Designing a nanobody against an LprI-like domain

The target is the lysozyme inhibitor LprI-like N-terminal domain-containing protein from Cyanophyceae, and the sequence used here may be just one domain of it. The site is a helical surface that mixes polar and hydrophobic side chains.

The target sequence is: MQLAQNPNCNNPQTQSEMNICASIAYQNADRKLNQVYRQLLPKLSAARKQKLISAQQAWIKFRDSSCEFERSAFEGGSIAPMIYSNCLAAVTEQRTKDLRRYLEDSDL

The starting nanobody sequence is: QVQLQESGGGLVQPGGSLRLSCAASGSISSFFYIGWYRQPPGKQREWVATIITEDNTDYADSVKGRFAISRDNAKNTVYLQMNDLKPEDTAVYYCNAMTMSENSWGQGTQVTVSS

Modelled complex:
């Protein structure tokens, strides 16, 4: 099966297109999170690096559970994938903001 | 989701060596963080060694100079070379691989250091 081209996410026309656009928004948020971590982790001592990694492991569980809870309100509906992807994006964007504050701190 | 499987554990005398392997079901080149952890009997899981992108490695103080972590991306495998083993190294050893949004653990391999 060939991959379909992405819709114009400035003006999606169907629920299927909205779901794809929400998935793209999450992919972009995910990319930014990983970029901040690639800058931050090498600057930390081994002990602090491990504390941040432990926090990230807990955050992944939190993100997944929180977004499943939100999605479950629309279980079985065509909108459910969009709700899930938008939640993933929002939680990921907030995490990235928090990490950027750490990166700006001169006392790493 | 990448699956990880540890191997190479076993019974060894103090001062001996073991090499643990962590085989991945898919490419490990996309993971930013790969680490080894261990859970001693009756204790919580503790960090042992880490390799991040560009081969930056860190070790717990208790294993520095005795353990070496490495990766072979072509074989999708991570290794932990353990030398000069001591009874306190007895534990179930776990491999962990993650991006900052995905986290995978292996099932564990037992290492027992005893006379």
């Amino acid at each position: 099966m060939q991959l379909a081209q992405n819709p114009n996410c400035n003006n999606p026309q169907t629920q299927s297109e909205m779901n794809i656009c929400a998935s793209i928004a999450y992919q972009n948020a995910d990319r930014k999170l990983n970029q901040v971590y690639r800058q931050l982790l090498p600057k930390l001592s081994a002990a602090r690096k491990q504390k941040l990694i432990s926090a990230q492991q807990a955050w992944i569980k939190f993100r997944d559970s929180s977004c499943e809870f939100e999605r479950s309100a629309f279980e079985g509906g065509s909108i459910a994938p969009m709700i899930y992807s938008n939640c993933l994006a929002a939680v990921t964007e907030q995490r990235t903001k928090d990490l950027r504050r750490y990166l700006e701190d001169s006392d790493l | 989701q990448v699956q990880l499987q540890e191997s190479g554990g076993g019974l060894v005398q103090p001062g001996g060596s073991l090499r643990l392997s962590c085989a991945a079901s898919g490419s490990i080149s996309s993971f930013f963080y790969i680490g080894w952890y261990r859970q001693p009997p009756g204790k919580q899981r503790e960090w042992v060694a880490t390799i991040i992108t560009e081969d930056n490695t860190d070790y717990a103080d208790s294993v520095k100079g005795r353990f070496a972590i490495s990766r072979d991306n072509a074989k999708n495998t991570v290794y932990l070379q353990m030398n000069d083993l001591k009874p306190e190294d007895t534990a179930v050893y776990y491999c962990n691989a993650m991006t900052m949004s995905e986290n995978s653990w292996g099932q564990g391999t037992q290492v027992t250091v005893s006379s």

Numbering is sequential along each chain rather than by an antibody scheme. All structures and effects on binding are computed estimates, and none has been tested by experiment.

At the start, the binder's CDR3 loop lies against target Asn34, Gln56, Gln57 and their neighbors. CDR1 meets target Arg38, Leu41 and Ile53, while CDR2 and the framework reach Ala46, Lys49 and Gln50. Each design is compared with the parent, meaning the best design so far.

Does the target gain a stronger partner from a binder with tyrosine in place of Thr50, valine in place of Ile52 and asparagine in place of Asp58? No, the prediction is a far weaker one. In the parent's CDR2, Thr50 hydrogen bonds to target Gln50, Ile52 grazes target Lys49, and Asp58 forms a salt bridge with that lysine. The variant cannot be placed reliably on the target. Crowding by tyrosine or loss of the charge pair could be responsible, but the mutations cannot be judged separately.

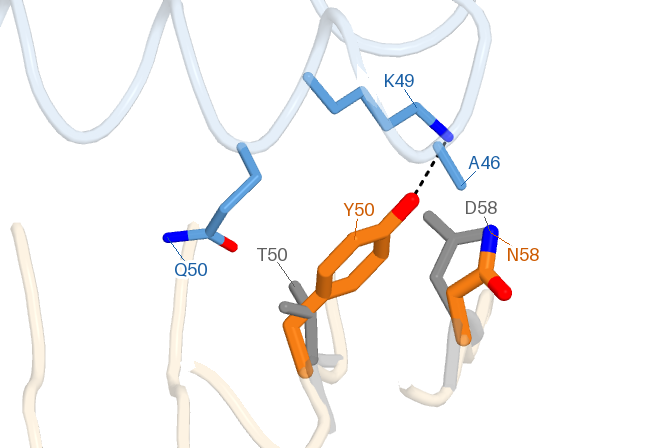
Tyrosine in place of Thr50 and asparagine in place of Asp58, with old side chains gray, new ones orange, and target Ala46, Lys49 and Gln50 blue. Only one of the repeated predictions is pictured each time, with dashes for its possible hydrogen bonds; the text follows the consensus of the predictions, so the two can differ.

With tryptophan in place of the binder's Phe32, does predicted binding drop? Yes, it drops. This CDR1 phenylalanine rests against target Arg38 and Leu41, whereas tryptophan lies against target Tyr37, Leu41 and Ile53. The binder's own Tyr37, in the framework, also loses its hydrogen bond to target Gln50. The larger ring may find hydrophobic company at the cost of unsettling the rest of the interface.

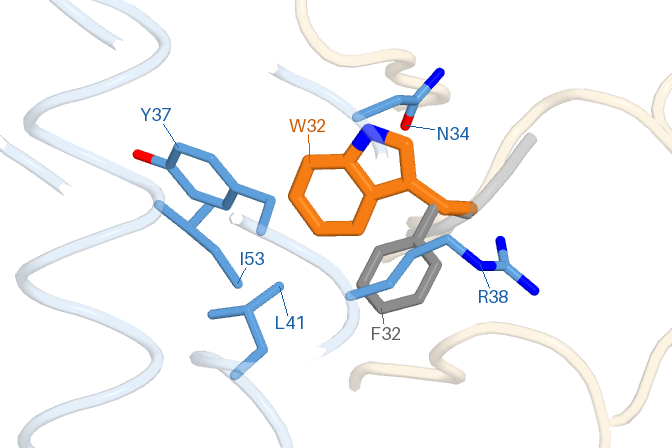
Tryptophan in place of Phe32, with target Asn34, Tyr37, Arg38, Leu41 and Ile53.

How does valine in place of the binder's Thr99 rate as a change to binding? Very harmful, by prediction. This CDR3 threonine only brushes target Asn34 and Ile60, and the variant has no dependable bound structure. Valine has nearly the same shape but no hydroxyl, so that group may help organize the loop, although the contacts do not show why it matters.

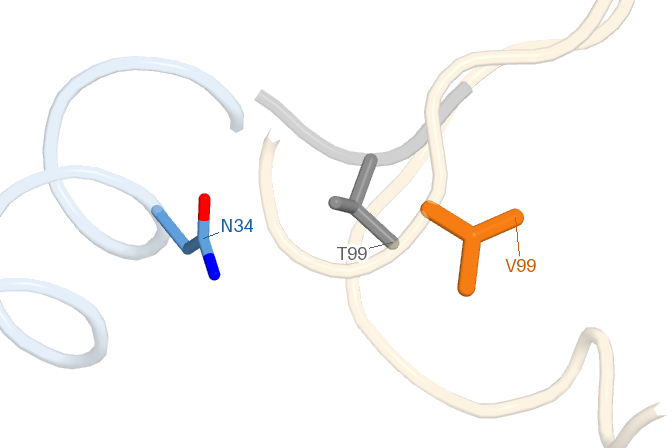
Valine in place of Thr99, with target Asn34.

How would binding shift if the binder took on phenylalanine in place of Met100? It is predicted to weaken sharply. This CDR3 methionine nestles among target Leu33, Asn34, Tyr37, Leu41 and Ile53, while its backbone hydrogen bonds to Asn34 and Gln56. With phenylalanine, the position of the binder becomes uncertain. A rigid ring may not fit where a flexible chain can bend.

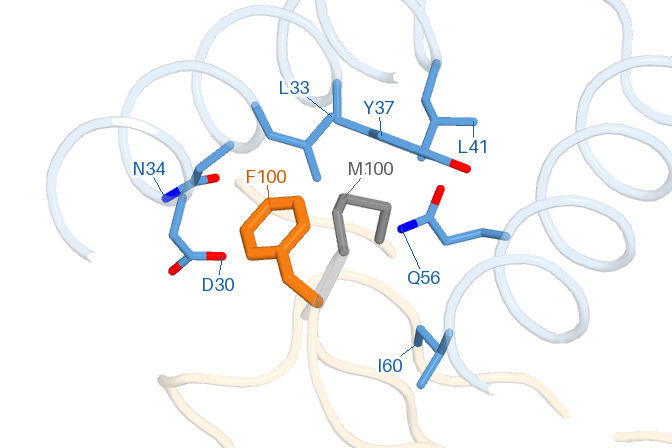
Phenylalanine in place of Met100, with target Asp30, Leu33, Asn34, Tyr37, Leu41, Gln56 and Ile60.

What is the binding outcome of leucine in place of the binder's Met100? A large predicted reduction. Again no trustworthy complex emerges to compare with methionine's contacts. Leucine is similar in size and also hydrophobic, but it forks partway along its length, which may make it too wide for this spot.

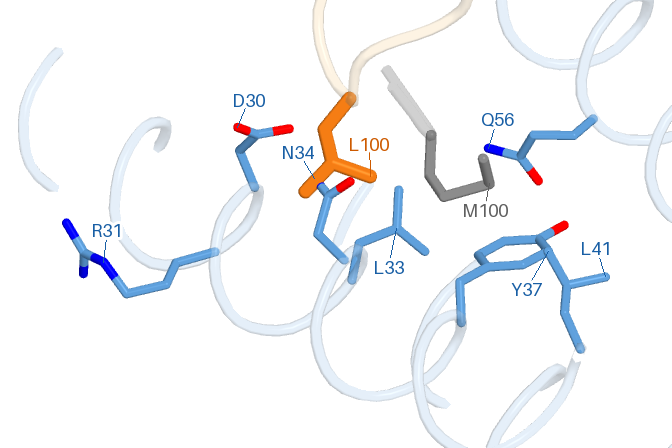
Leucine in place of Met100, laid onto the parent's pose, with target Asp30, Arg31, Leu33, Asn34, Tyr37, Leu41 and Gln56.

Does arginine in place of the binder's Asn103 give the target a stronger partner? No, the modeling points to a much weaker one. Asn103 sits in CDR3, in light contact with target Gln57 and Ile60, and the variant settles into no convincing arrangement. A long, charged side chain could disturb the loop, but such faint contacts leave the result unexplained.

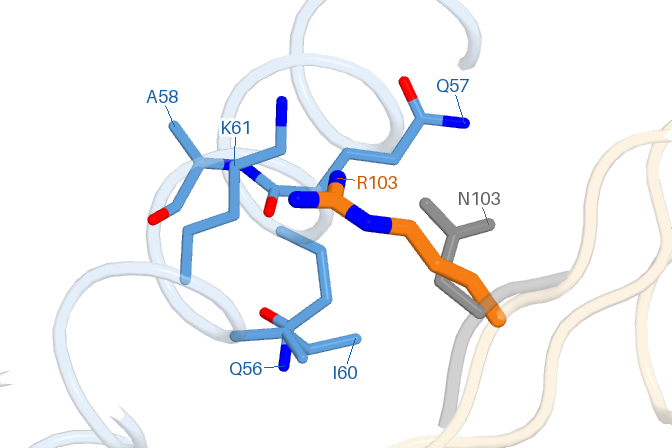
Arginine in place of Asn103, laid onto the parent's pose, with target Gln56, Gln57, Ala58, Ile60 and Lys61.

With valine in place of the binder's Met100, does binding fall? No, it is predicted to climb a long way. Valine keeps the contacts with target Leu33, Asn34 and Tyr37 and the backbone hydrogen bonds to Asn34 and Gln56, but no longer reaches Leu41 or Ile53. Elsewhere, binder Ile52 meets target Pro42, binder Met98 meets target Ile53, and the backbone of binder Ser29 bonds to target Arg38, which loses touch with binder Phe32. A shorter side chain may let the loops seat more comfortably. This design becomes the parent.

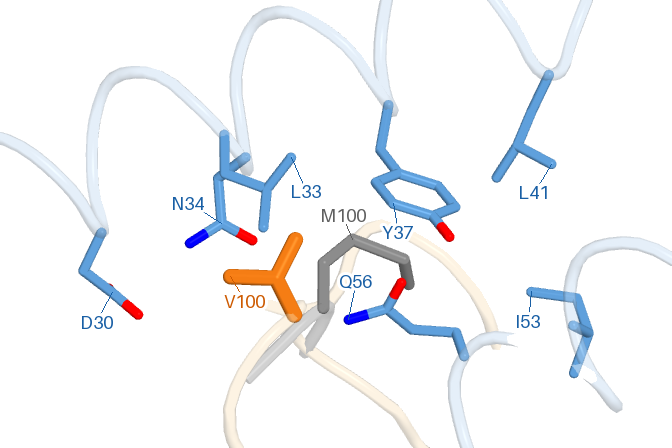
Valine in place of Met100, with target Asp30, Leu33, Asn34, Tyr37, Leu41, Ile53 and Gln56.

How should we rate tyrosine in place of the binder's Val100? As very harmful to predicted binding. Valine fits against target Leu33, Asn34 and Tyr37, whereas the tyrosine variant cannot be positioned with any assurance. As with phenylalanine, the ring probably needs more room than the target offers.

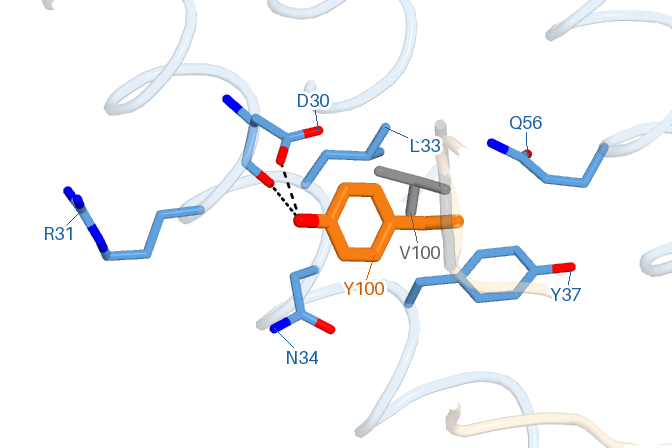
Tyrosine in place of Val100, with target Asp30, Arg31, Leu33, Asn34, Tyr37 and Gln56.

How would binding move with glycine in place of the binder's Val100? It is expected to strengthen. Glycine gives up valine's side-chain contacts but retains the backbone hydrogen bonds to target Asn34 and Gln56. Next door, binder Ser101 gains a hydrogen bond to Asn34, and binder Ile52 settles against target Lys49. In CDR1, Phe32 trades target Leu41 for Arg38, and the backbones of Ser29 and Ser30 release that arginine. Position 100 seems to matter more for bringing the backbone close than for filling space. The glycine design is the new parent.

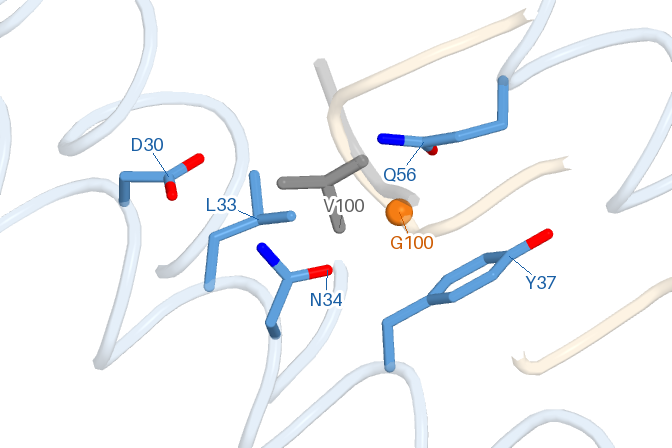
Glycine in place of Val100, with target Asp30, Leu33, Asn34, Tyr37 and Gln56.

What comes of giving the binder glutamate in place of Tyr33, serine in place of Thr53 and threonine in place of Ser101? A predicted improvement in binding. In CDR1, Tyr33 lies against target Ile53. Glutamate keeps that contact, adds Leu41 and Tyr37, and hydrogen bonds to this target tyrosine. Binder position 53, in CDR2, has no lasting contact either way.

In CDR3, Thr101 preserves serine's hydrogen bonds to target Asp30 and Asn34 and its backbone bond to Arg63. With an extra methyl group, it also fits against Asp30, Leu33 and Trp59. Binder Phe32 picks up target Leu41 and Pro42, and binder Tyr37 bonds to target Gln50. Both Glu33 and Thr101 plausibly help, but neither can be credited alone. All three mutations pass into the new parent.

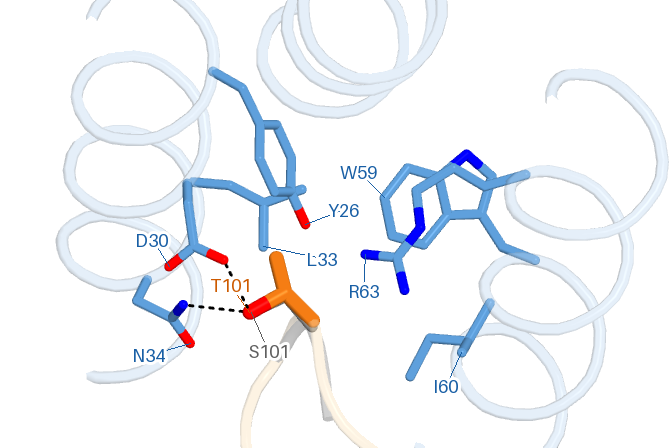
Threonine in place of Ser101, with target Tyr26, Asp30, Leu33, Asn34, Trp59, Ile60 and Arg63.

Is the binder a stronger partner with asparagine in place of Glu33? No, it is predicted to be about equivalent, so the parent stays. Asparagine lies less closely along target Tyr37 but still hydrogen bonds to it and still touches Leu41 and Ile53. This suggests that a modest polar side chain is enough and the negative charge is dispensable.

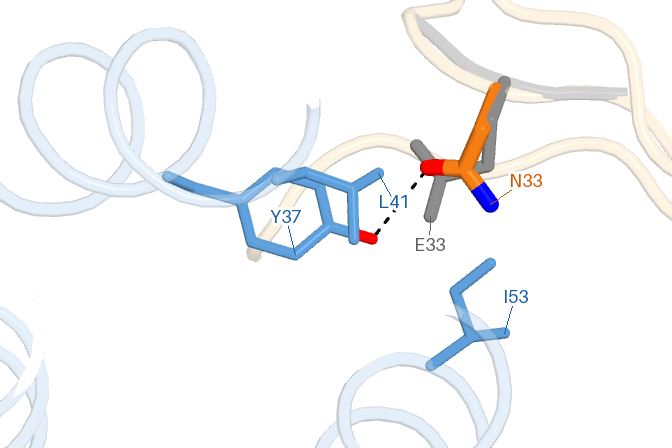
Asparagine in place of Glu33, with target Tyr37, Leu41 and Ile53.

Does binding drop with threonine in place of the binder's Phe32? No, it holds roughly steady in the prediction, and Phe32 is kept. Phenylalanine now spans target Tyr37, Arg38, Leu41 and Pro42, while threonine reaches only Tyr37 and Arg38. The ring's additional contacts apparently contribute little, and the earlier tryptophan result also gives no sign that more bulk pays here.

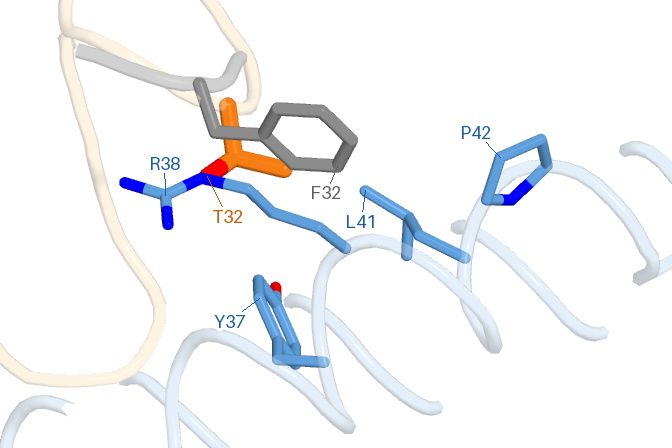
Threonine in place of Phe32, with target Tyr37, Arg38, Leu41 and Pro42.

How does a binder rate with tyrosine in place of Glu33, aspartate in place of Asn96 and isoleucine in place of Met98? Its predicted binding is far poorer. Tyrosine touches target Leu41 and Ile53 but lacks the hydrogen bond to target Tyr37. In CDR3, aspartate keeps asparagine's bond to target Gln57, and isoleucine stays against Gln57 while exchanging Gln56 for Ile53 and Ile60. The framework also suffers: binder Tyr37 loses its hydrogen bonds to target Gln50 and Gln57, and binder Trp47 loses its bond to Gln50. That disruption may explain the decline, though it cannot be traced to one mutation.

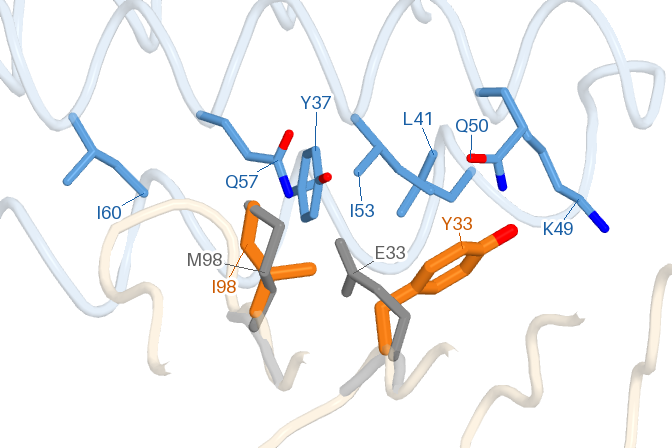
Tyrosine in place of Glu33 and isoleucine in place of Met98, with target Tyr37, Leu41, Lys49, Gln50, Ile53, Gln57 and Ile60.

How would binding shift with alanine in place of the binder's Gly100? It would probably not shift, according to the model, and glycine remains. Alanine keeps the backbone bonds to target Asn34 and Gln56 and adds contact with Leu33, Asn34 and Tyr37. There seems to be room for a methyl group, but little reward for it.

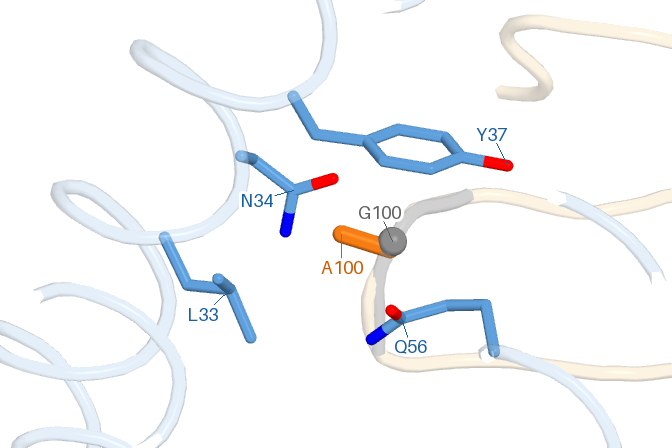
Alanine in place of Gly100, with target Leu33, Asn34, Tyr37 and Gln56.

What is the outcome of serine in place of the binder's Gly100? A reduction in predicted binding. Serine makes the same contacts as alanine and adds hydrogen bonds to the side chain and backbone of target Asn34, so the contacts alone do not explain the loss. One possibility is that stripping water from its hydroxyl in this partly hydrophobic spot costs more than the new bonds repay.

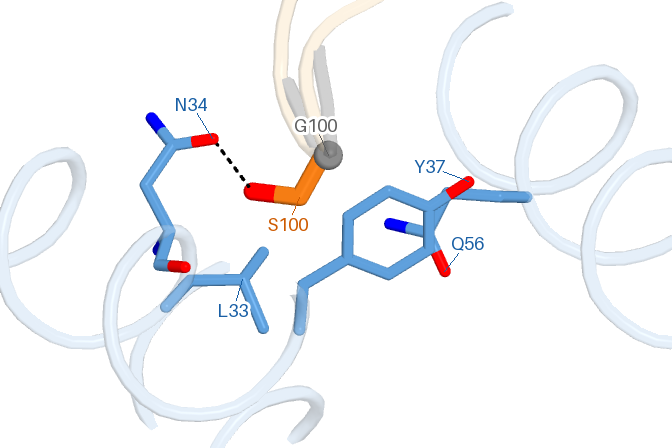
Serine in place of Gly100, with target Leu33, Asn34, Tyr37 and Gln56.

Does the target get a stronger partner when the binder has glutamine in place of Ser30, phenylalanine in place of Asp58 and lysine in place of Asn96? No, a far weaker one is predicted. Binder position 30, in CDR1, skims target Arg38 either way. Phenylalanine rests on target Gln50, abandoning aspartate's contact with Ala46 and its salt bridge with Lys49. Lysine merely grazes target Gln57, where asparagine makes a hydrogen bond. Binder Glu33, Tyr37 and Ile52 also lose their respective links to target Leu41, Gln50 and Pro42. The missing polar pairings are likely suspects, but their separate costs are unknown.

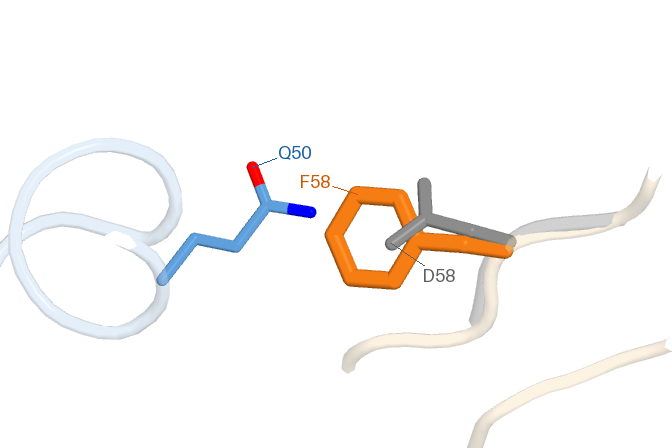
Phenylalanine in place of Asp58, with the parent laid onto the new pose and target Gln50 drawn.

With tryptophan in place of the binder's Ser30, does binding decline? No, it is computed to stay about level, and the parent is unchanged. Serine hardly reaches target Arg38, and tryptophan finds no consistent partner. Binder Ile52 slips away from target Pro42 without evident cost. Position 30 probably lies too far toward the edge for its bulk to matter.

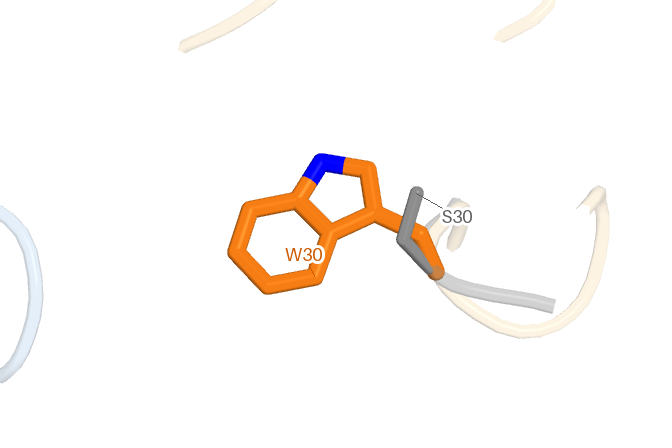
Tryptophan in place of Ser30, with no target residue close enough to be drawn.

How do we rate a binder with tyrosine in place of Glu33, methionine in place of Gly100 and serine in place of Thr101? As much worse in predicted binding. These mutations restore the starting residues. Tyrosine bonds to target Gln50 instead of Tyr37 and loses Leu41. Methionine keeps the backbone bonds and touches target Leu33, Asn34 and Tyr37, while serine gives up threonine's bond to Asn34 and its snug fit against Asp30, Leu33 and Trp59. Binder Tyr37 and Trp47 lose hydrogen bonds to target Gln57 and Gln50, respectively, and binder Ile52 leaves target Pro42. The result supports the parent's three residues as a set, without dividing the credit.

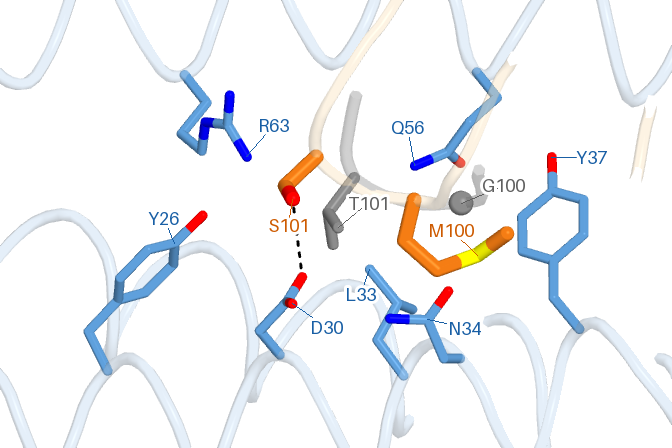
Methionine in place of Gly100 and serine in place of Thr101, with target Tyr26, Asp30, Leu33, Asn34, Tyr37, Gln56 and Arg63.

The best design overall carries Glu33, Ser53, Gly100 and Thr101. It is predicted to bind far better than the starting nanobody, and its interface is modeled with confidence.

Its sequence is: QVQLQESGGGLVQPGGSLRLSCAASGSISSFFEIGWYRQPPGKQREWVATIISEDNTDYADSVKGRFAISRDNAKNTVYLQMNDLKPEDTAVYYCNAMTGTENSWGQGTQVTVSS

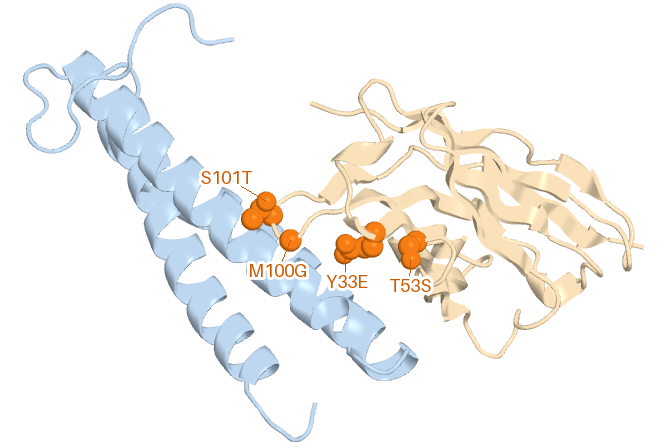
The whole final complex, with the target pale blue, the binder pale orange and the side chains that differ from the start as orange spheres.

The predictions favor a binder whose CDR3 backbone hydrogen bonds to target Asn34, Gln56 and Arg63. Binder position 100 does best with glycine or alanine, and valine also beats methionine. Threonine suits position 101, where it combines hydrogen bonding to target Asp30 and Asn34 with contact against Leu33 and Trp59, though it is never changed alone. At binder position 33, glutamate or asparagine can bond to target Tyr37 while resting against Leu41 and Ile53.

The favored designs also keep binder Asp58 paired with target Lys49, binder Asn96 bonded to target Gln57, and framework Tyr37 and Trp47 bonded to target Gln50. Binder position 30 tolerates tryptophan, and position 32 accepts phenylalanine or threonine. The predictions argue against leucine, aromatic rings or serine at position 100, tryptophan at 32, valine at 99 and arginine at 103. Overall, they favor compact side chains and well-placed hydrogen bonds over added bulk.